Side-chain choices in a minibinder against the phosphohistidine phosphatase SixA

The binder covers a surface near the C-terminus of SixA from Pseudomonadota: an exposed strand edge, the tail that follows it, and nearby tryptophans and basic residues. The 90-residue minibinder pairs its second strand with that edge and lays its first helix alongside.

Target sequence: MDLIVWRHADAGDAEADPASDAGRRLTERGRKQAERMARWLQARLPERYTVLSSPAARARETAEALGAKVRVDARLGPGADVAQCLAALDWPEGPEARSRHVVLVGHQPTLGRLVSLLLSAEEADWSVKKGAIWWLTTREREGRAQVVLRAAISPDLA

Starting binder: SPEEPGRSLDLILPVKDEEDANRLLVKIILYLMKYDIEFFAIVEPVEIGGERRYMMTVIMKNEEDLQAKKKQILEIFERASKELAEEEAQ

Predicted starting complex, target first:
Amino acid sequence: MDLIVWRHADAGDAEADPASDAGRRLTERGRKQAERMARWLQARLPERYTVLSSPAARARETAEALGAKVRVDARLGPGADVAQCLAALDWPEGPEARSRHVVLVGHQPTLGRLVSLLLSAEEADWSVKKGAIWWLTTREREGRAQVVLRAAISPDLA
Amino acid sequence: SPEEPGRSLDLILPVKDEEDANRLLVKIILYLMKYDIEFFAIVEPVEIGGERRYMMTVIMKNEEDLQAKKKQILEIFERASKELAEEEAQ
């Protein structure tokens, strides 16, 4: 499985009201970040891949820059924990048997904890900037699954 | 990277295997993020003298950006490499 962990692009400051915050959209800077990253991903993703997104507007808009079908999963929302992300991924097999690549669009601090758990076996508050990706792949080594980091990209360098 | 010759820095990771290459790569990336260095990073296996090694390519915005940050990136590389070696000696 290839897992592309993608933090939603710039959307300004959080709002105190949860309903208003769920509807908070990308800024103009955030739209450009998502478009740049989507172009980079489109050049490297296979023909078939799955896109999972948080229901938050900023995450859906980030994911939509890919131009592929976006599957919204409530387990990826703000405040999700790593266990909910793993369940949404159907980790390590993936949510779709014929799709080896999954793009997951979500939020901090959860994404930093997800990548740290997968890469180092411990949840830690690793920094993931808005719009950044971490591209992970699984390998089988000595009969065990191993997670390897393939790329990490700042949003403004894509 | 051949596509980015003027704005990339290739770093041969001083490690024995892919697991340690992955750990070192993660340490380097976390330092780049800590110091707010914008980057693109890729890791590829390479053959050097018939031996499998691992190369990290760090790509900056342009050639000028690379030259301005090259010393800091190399210091991060050295620091992360020493930290990994110390952890493995324990």

All complexes here are models, and the binding outcomes are predicted from them, not measured. Each variant is compared with the parent sequence, meaning the best design up to that point.

1. L30F enlarges a leucine in the binder's first helix that rests against target W126 and W134. The variant is predicted to bind more weakly, so leucine stays. The model gives no reliable placement for this binder, which leaves its contacts unknown. One possibility is that a rigid ring fits poorly beside the tryptophans.

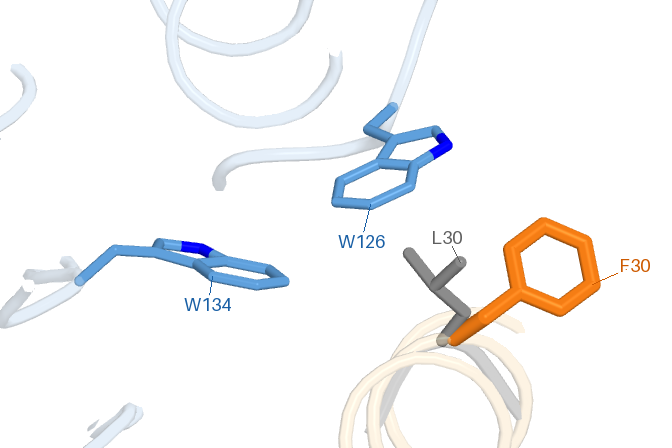
L30F overlaid on the parent's pose near target W126 and W134, with the old side chain gray, the new one orange and target residues blue. These views use one predicted model apiece and draw its polar contacts as dashes; some don't hold up in repeat predictions, and the text doesn't count them.

2. E18Y replaces a first-helix glutamate that lies against target R139 and V148 and forms a salt bridge with the arginine. Predicted binding is about the same, and the substitution is not kept. Tyrosine touches both residues and adds target Q146, so extra packing may offset the lost charge pair.

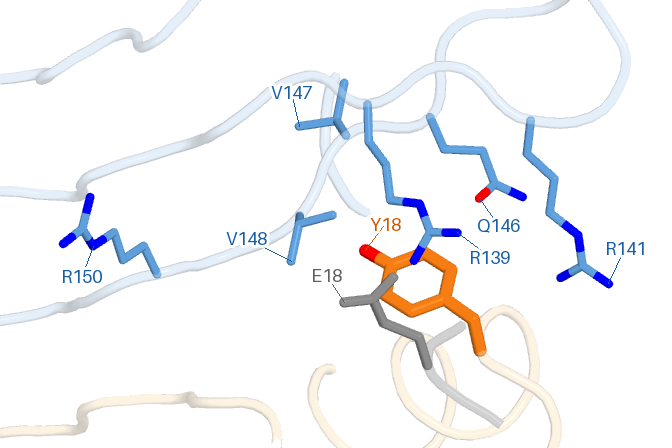
E18Y among target R139, R141, Q146, V147, V148 and R150.

3. D36L removes the charge from a binder loop residue that pairs with target K129. This makes little difference to predicted binding, and the parent sequence stands. Leucine only grazes the lysine, while binder E38 gains a hydrogen bond to the backbone of target D156. The salt bridge appears dispensable, as exposed ones often are.

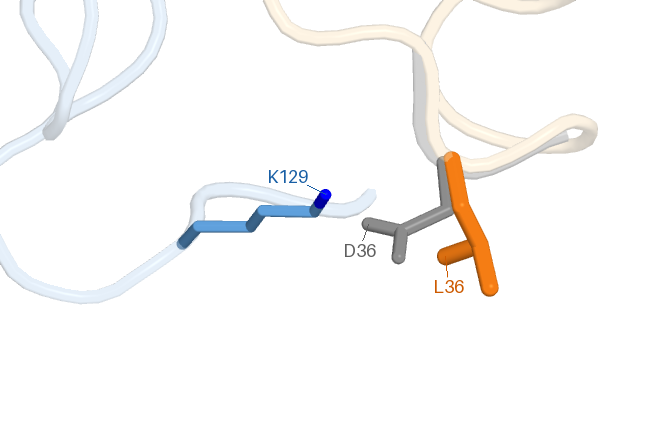
D36L beside target K129.

4. Y54F takes the hydroxyl off a tyrosine in the binder's third strand, which has no lasting contact with SixA. The variant is expected to bind about as tightly as before and is set aside. Phenylalanine does not engage the target either.

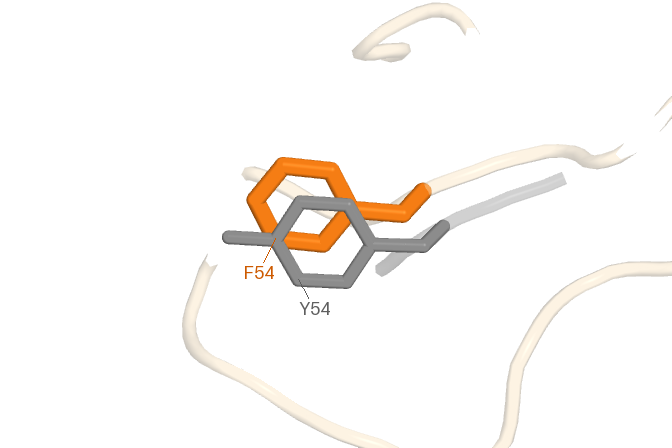
Y54F, with no target residue near enough to show.

5. N22I changes a first-helix asparagine that sits against target V148 and hydrogen-bonds to the backbone of target L149. Weaker binding is predicted, so asparagine remains. No dependable bound arrangement emerges, but isoleucine's side chain cannot form a hydrogen bond, which is a plausible cause.

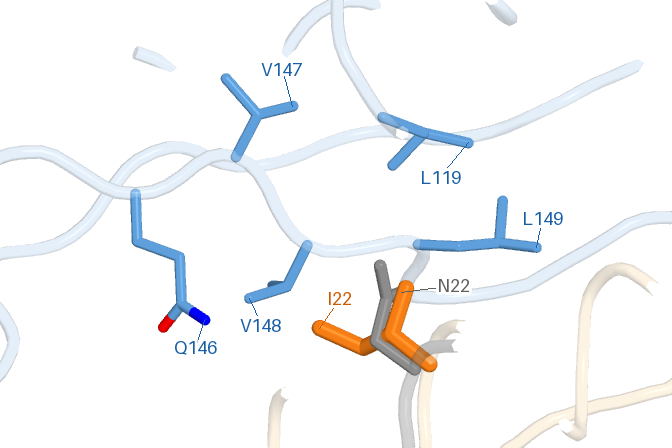
N22I near target L119 and Q146 through L149.

6. E4Y puts an aromatic ring in the binder's N-terminal loop, where glutamate has no steady partner on the target. This variant is predicted to bind far more tightly and becomes the parent sequence. Y4 hydrogen-bonds to target W40, and binder R7 and N22 gain bonds to the backbones of target L157 and V147, respectively. Some helix packing shifts, and the salt bridge from binder D36 disappears. The tyrosine probably anchors an otherwise loose segment, extending the interface.

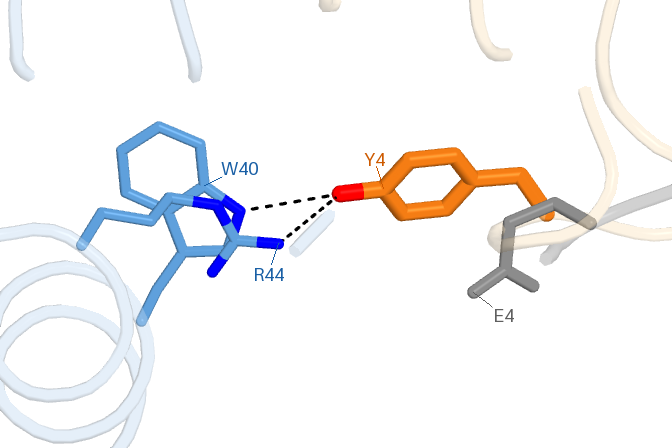
E4Y beside target W40 and R44.

7. E88L swaps glutamate for leucine near the end of the binder's second helix, a position without sustained target contact. The prediction is tighter binding, and L88 joins Y4 in the parent sequence. Leucine also stays off the target, so the contacts do not explain the gain.

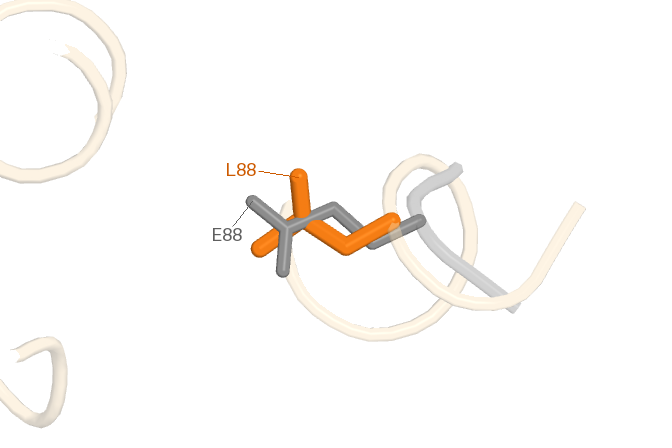
E88L, with no target residue within drawing range.

8. Y4Q exchanges the binder tyrosine bonded to target W40 for a flexible amide. The result is predicted to bind much more weakly, and tyrosine is retained. Glutamine finds no stable partner. Binder E3 and D17 lose their salt bridges to target R44 and R141, and binder R7 lets go of the target L157 backbone. Since neither glutamate nor glutamine engages the target here, tyrosine's reach and rigidity seem to matter beyond polarity alone.

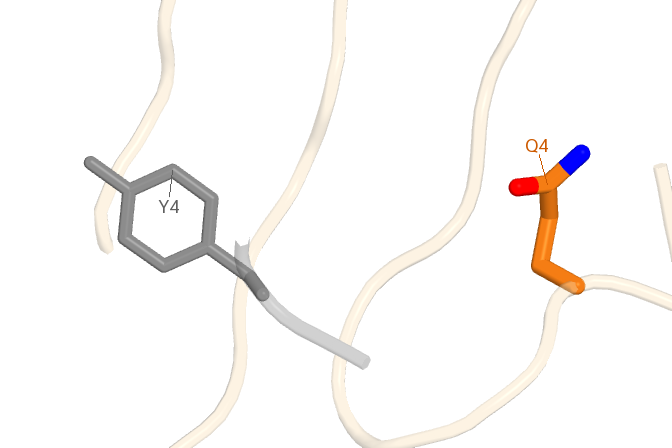
Y4Q, with the old binder overlaid on the new pose and no target residue close enough to draw.

9. E3W alters the neighboring binder loop residue, which forms a salt bridge with target R44. The variant is predicted to bind more weakly and is dropped. Tryptophan makes no persistent contact, suggesting that a useful charge pair is given up with no packing in return.

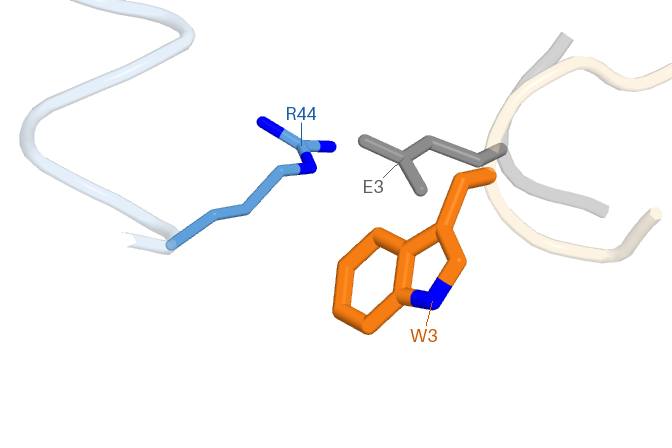
E3W next to target R44.

10. E38G strips the side chain from a binder loop residue that now pairs with target K129, touches target S154 and L157, and lies near the like charge of target D156. Predicted binding is far weaker, so E38 stays. Glycine barely reaches L157. Binder D36 regains its bridge to K129, but binder Y4, R7 and N22 lose their hydrogen bonds to target W40, L157 and V147, respectively. Either the missing side chain or glycine's backbone freedom could be unsettling the wider interface.

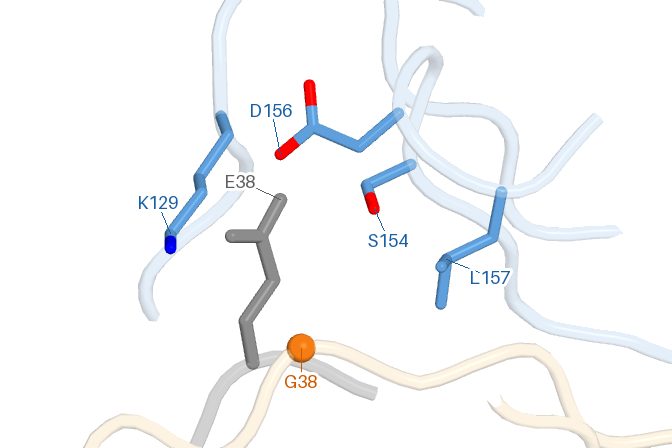
E38G among target K129, S154, D156 and L157.

11. N22L replaces the binder asparagine that, in this parent sequence, bonds to the backbones of target V147 and L149 and rests on V148. The variant is predicted to bind much more weakly and is discarded. Leucine only brushes target L119, V147 and L149, and binder D17, E19 and E38 also lose contacts. Leucine is close to asparagine in shape, which points to the missing polar group as the likely problem.

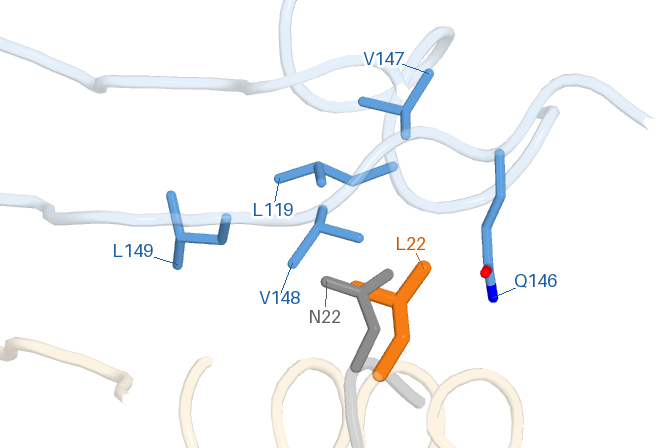
N22L facing target L119 and Q146 through L149.

12. M60V shortens a binder loop methionine that makes only glancing contact with target L157. Predicted binding is essentially unchanged, and methionine is kept. Valine's contact is just as marginal, consistent with a peripheral position.

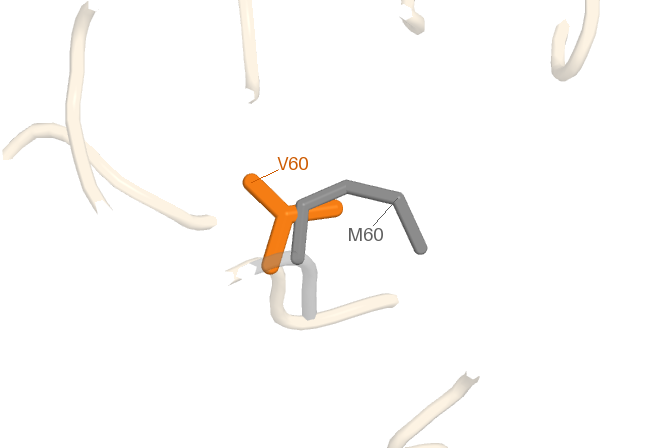
M60V, with no target residue close enough to appear.

13. N22Y puts a large ring with a hydroxyl in place of the binder amide bonded to the target V147 and L149 backbones. Far weaker binding is predicted, leaving the parent sequence as it is. Tyrosine lies against target V148, L149 and R150 without making those bonds, and binder V26 shifts from target W126 to L149. The hydroxyl probably sits too far out to serve the strand edge, and added packing does not seem to compensate.

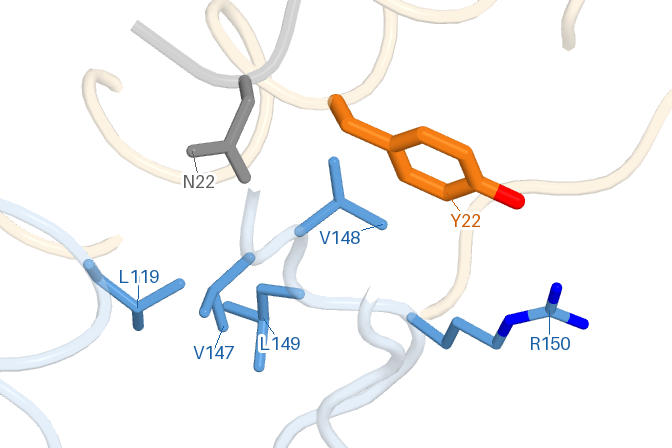
N22Y near target L119 and V147 through R150.

14. F40S places a small polar residue in the binder's second strand, where phenylalanine contacts target W40, I153, L157 and A158. The variant is predicted to bind far more tightly and is carried forward. Serine still touches I153 and L157 and adds hydrogen bonds to the backbones of target S154 and L157. Binder Y4 now meets target A158, and binder R7 moves its hydrogen bond to the A158 backbone, though it also nears the like charge of target R36. A reasonable reading is that serine satisfies backbone groups in the target's tail while making room for that tail to settle.

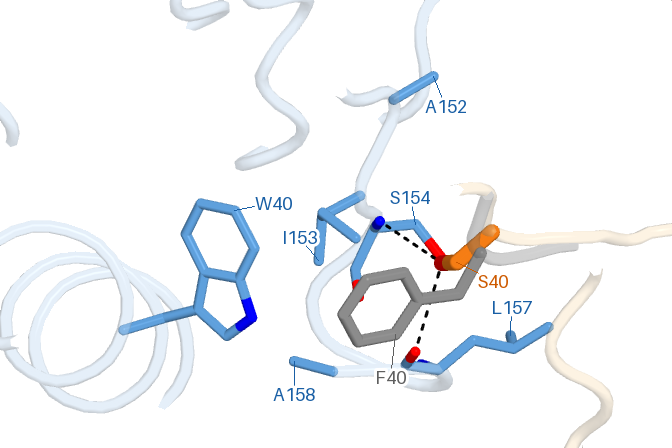
F40S surrounded by target W40, A152, I153, S154, L157 and A158.

15. N22S shortens the binder asparagine that bonds to the target V147 and L149 backbones. Predicted binding holds about level, and the parent sequence keeps N22. Serine loses the bond to V147 but preserves the bond to L149 and the contact with target V148, while binder E19 gains a hydrogen bond to target Q146. Set against isoleucine, leucine and tyrosine, this suggests that the position needs a compact polar group able to bond to L149.

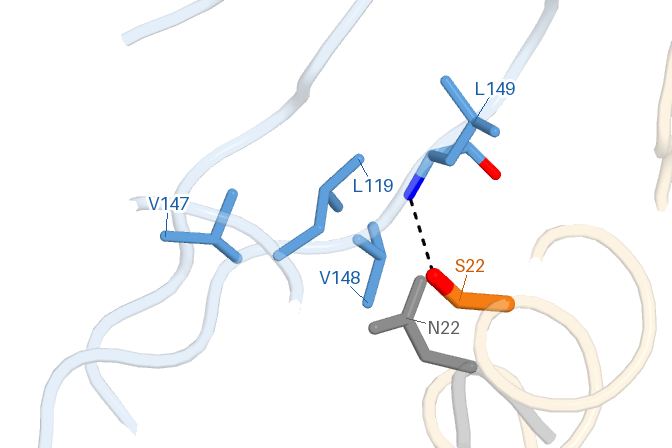
N22S beside target L119, V147, V148 and L149.

16. E38M gives the binder a neutral side chain of similar length in place of the glutamate paired with target K129. No appreciable change in binding is predicted, and the substitution is not adopted. Methionine skims target D156 and L157, and binder K61 picks up contact with L157. The salt bridge thus looks optional, at least in this parent sequence, and the glycine result more likely reflects a loosened loop.

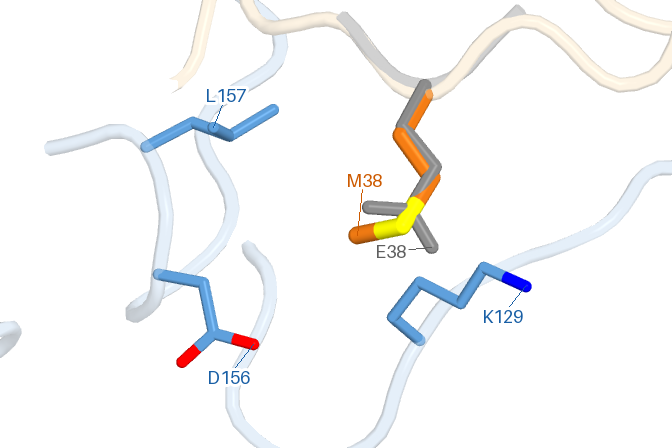
E38M near target K129, D156 and L157.

17. M60L puts leucine at the binder loop position where methionine lightly touches target L157. The variant is predicted to bind about as tightly as the parent sequence, which is retained. Leucine's contact is equally faint, so this position seems indifferent among the hydrophobic residues tried.

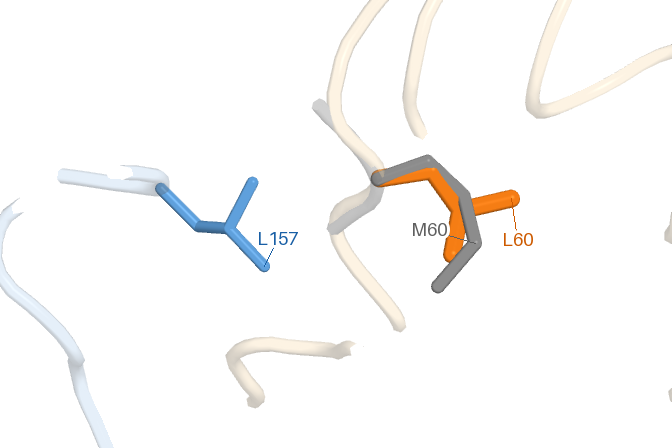
M60L beside target L157.

The best design overall is variant 14, which carries E4Y+F40S+E88L. It is predicted to bind far more tightly than the starting binder, and its interface is modeled with confidence.

Final sequence: SPEYPGRSLDLILPVKDEEDANRLLVKIILYLMKYDIEFSAIVEPVEIGGERRYMMTVIMKNEEDLQAKKKQILEIFERASKELAEELAQ

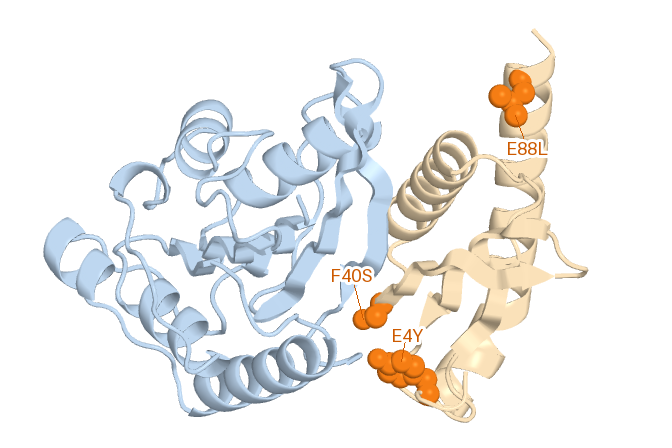
The whole final complex, with the target pale blue, the binder pale orange and the side chains that differ from the start as orange spheres.

The predictions favor a binder that satisfies SixA's exposed backbone. Binder A41 and V43 pair with target A152 and R150 through the main chain, and small polar side chains add to that pairing: asparagine or serine at binder position 22, and serine at 40. Hydrophobic binder residues V26, I29, L30 and M33 cover target W126 and W134, with leucine preferred to phenylalanine at 30. In the binder's N-terminal loop, the models favor tyrosine at 4 facing target W40 and glutamate at 3 facing target R44. Leucine at binder position 88 is also favored, for no reason visible at the interface.

On the binder, the predictions argue against hydrophobic or bulky residues at 22, phenylalanine at 40, glycine at 38, tryptophan at 3, and glutamate or glutamine at 4. The charges at 18, 36 and 38 can each be replaced at little predicted cost, and conservative substitutions at 54 and 60 leave modeled binding much the same.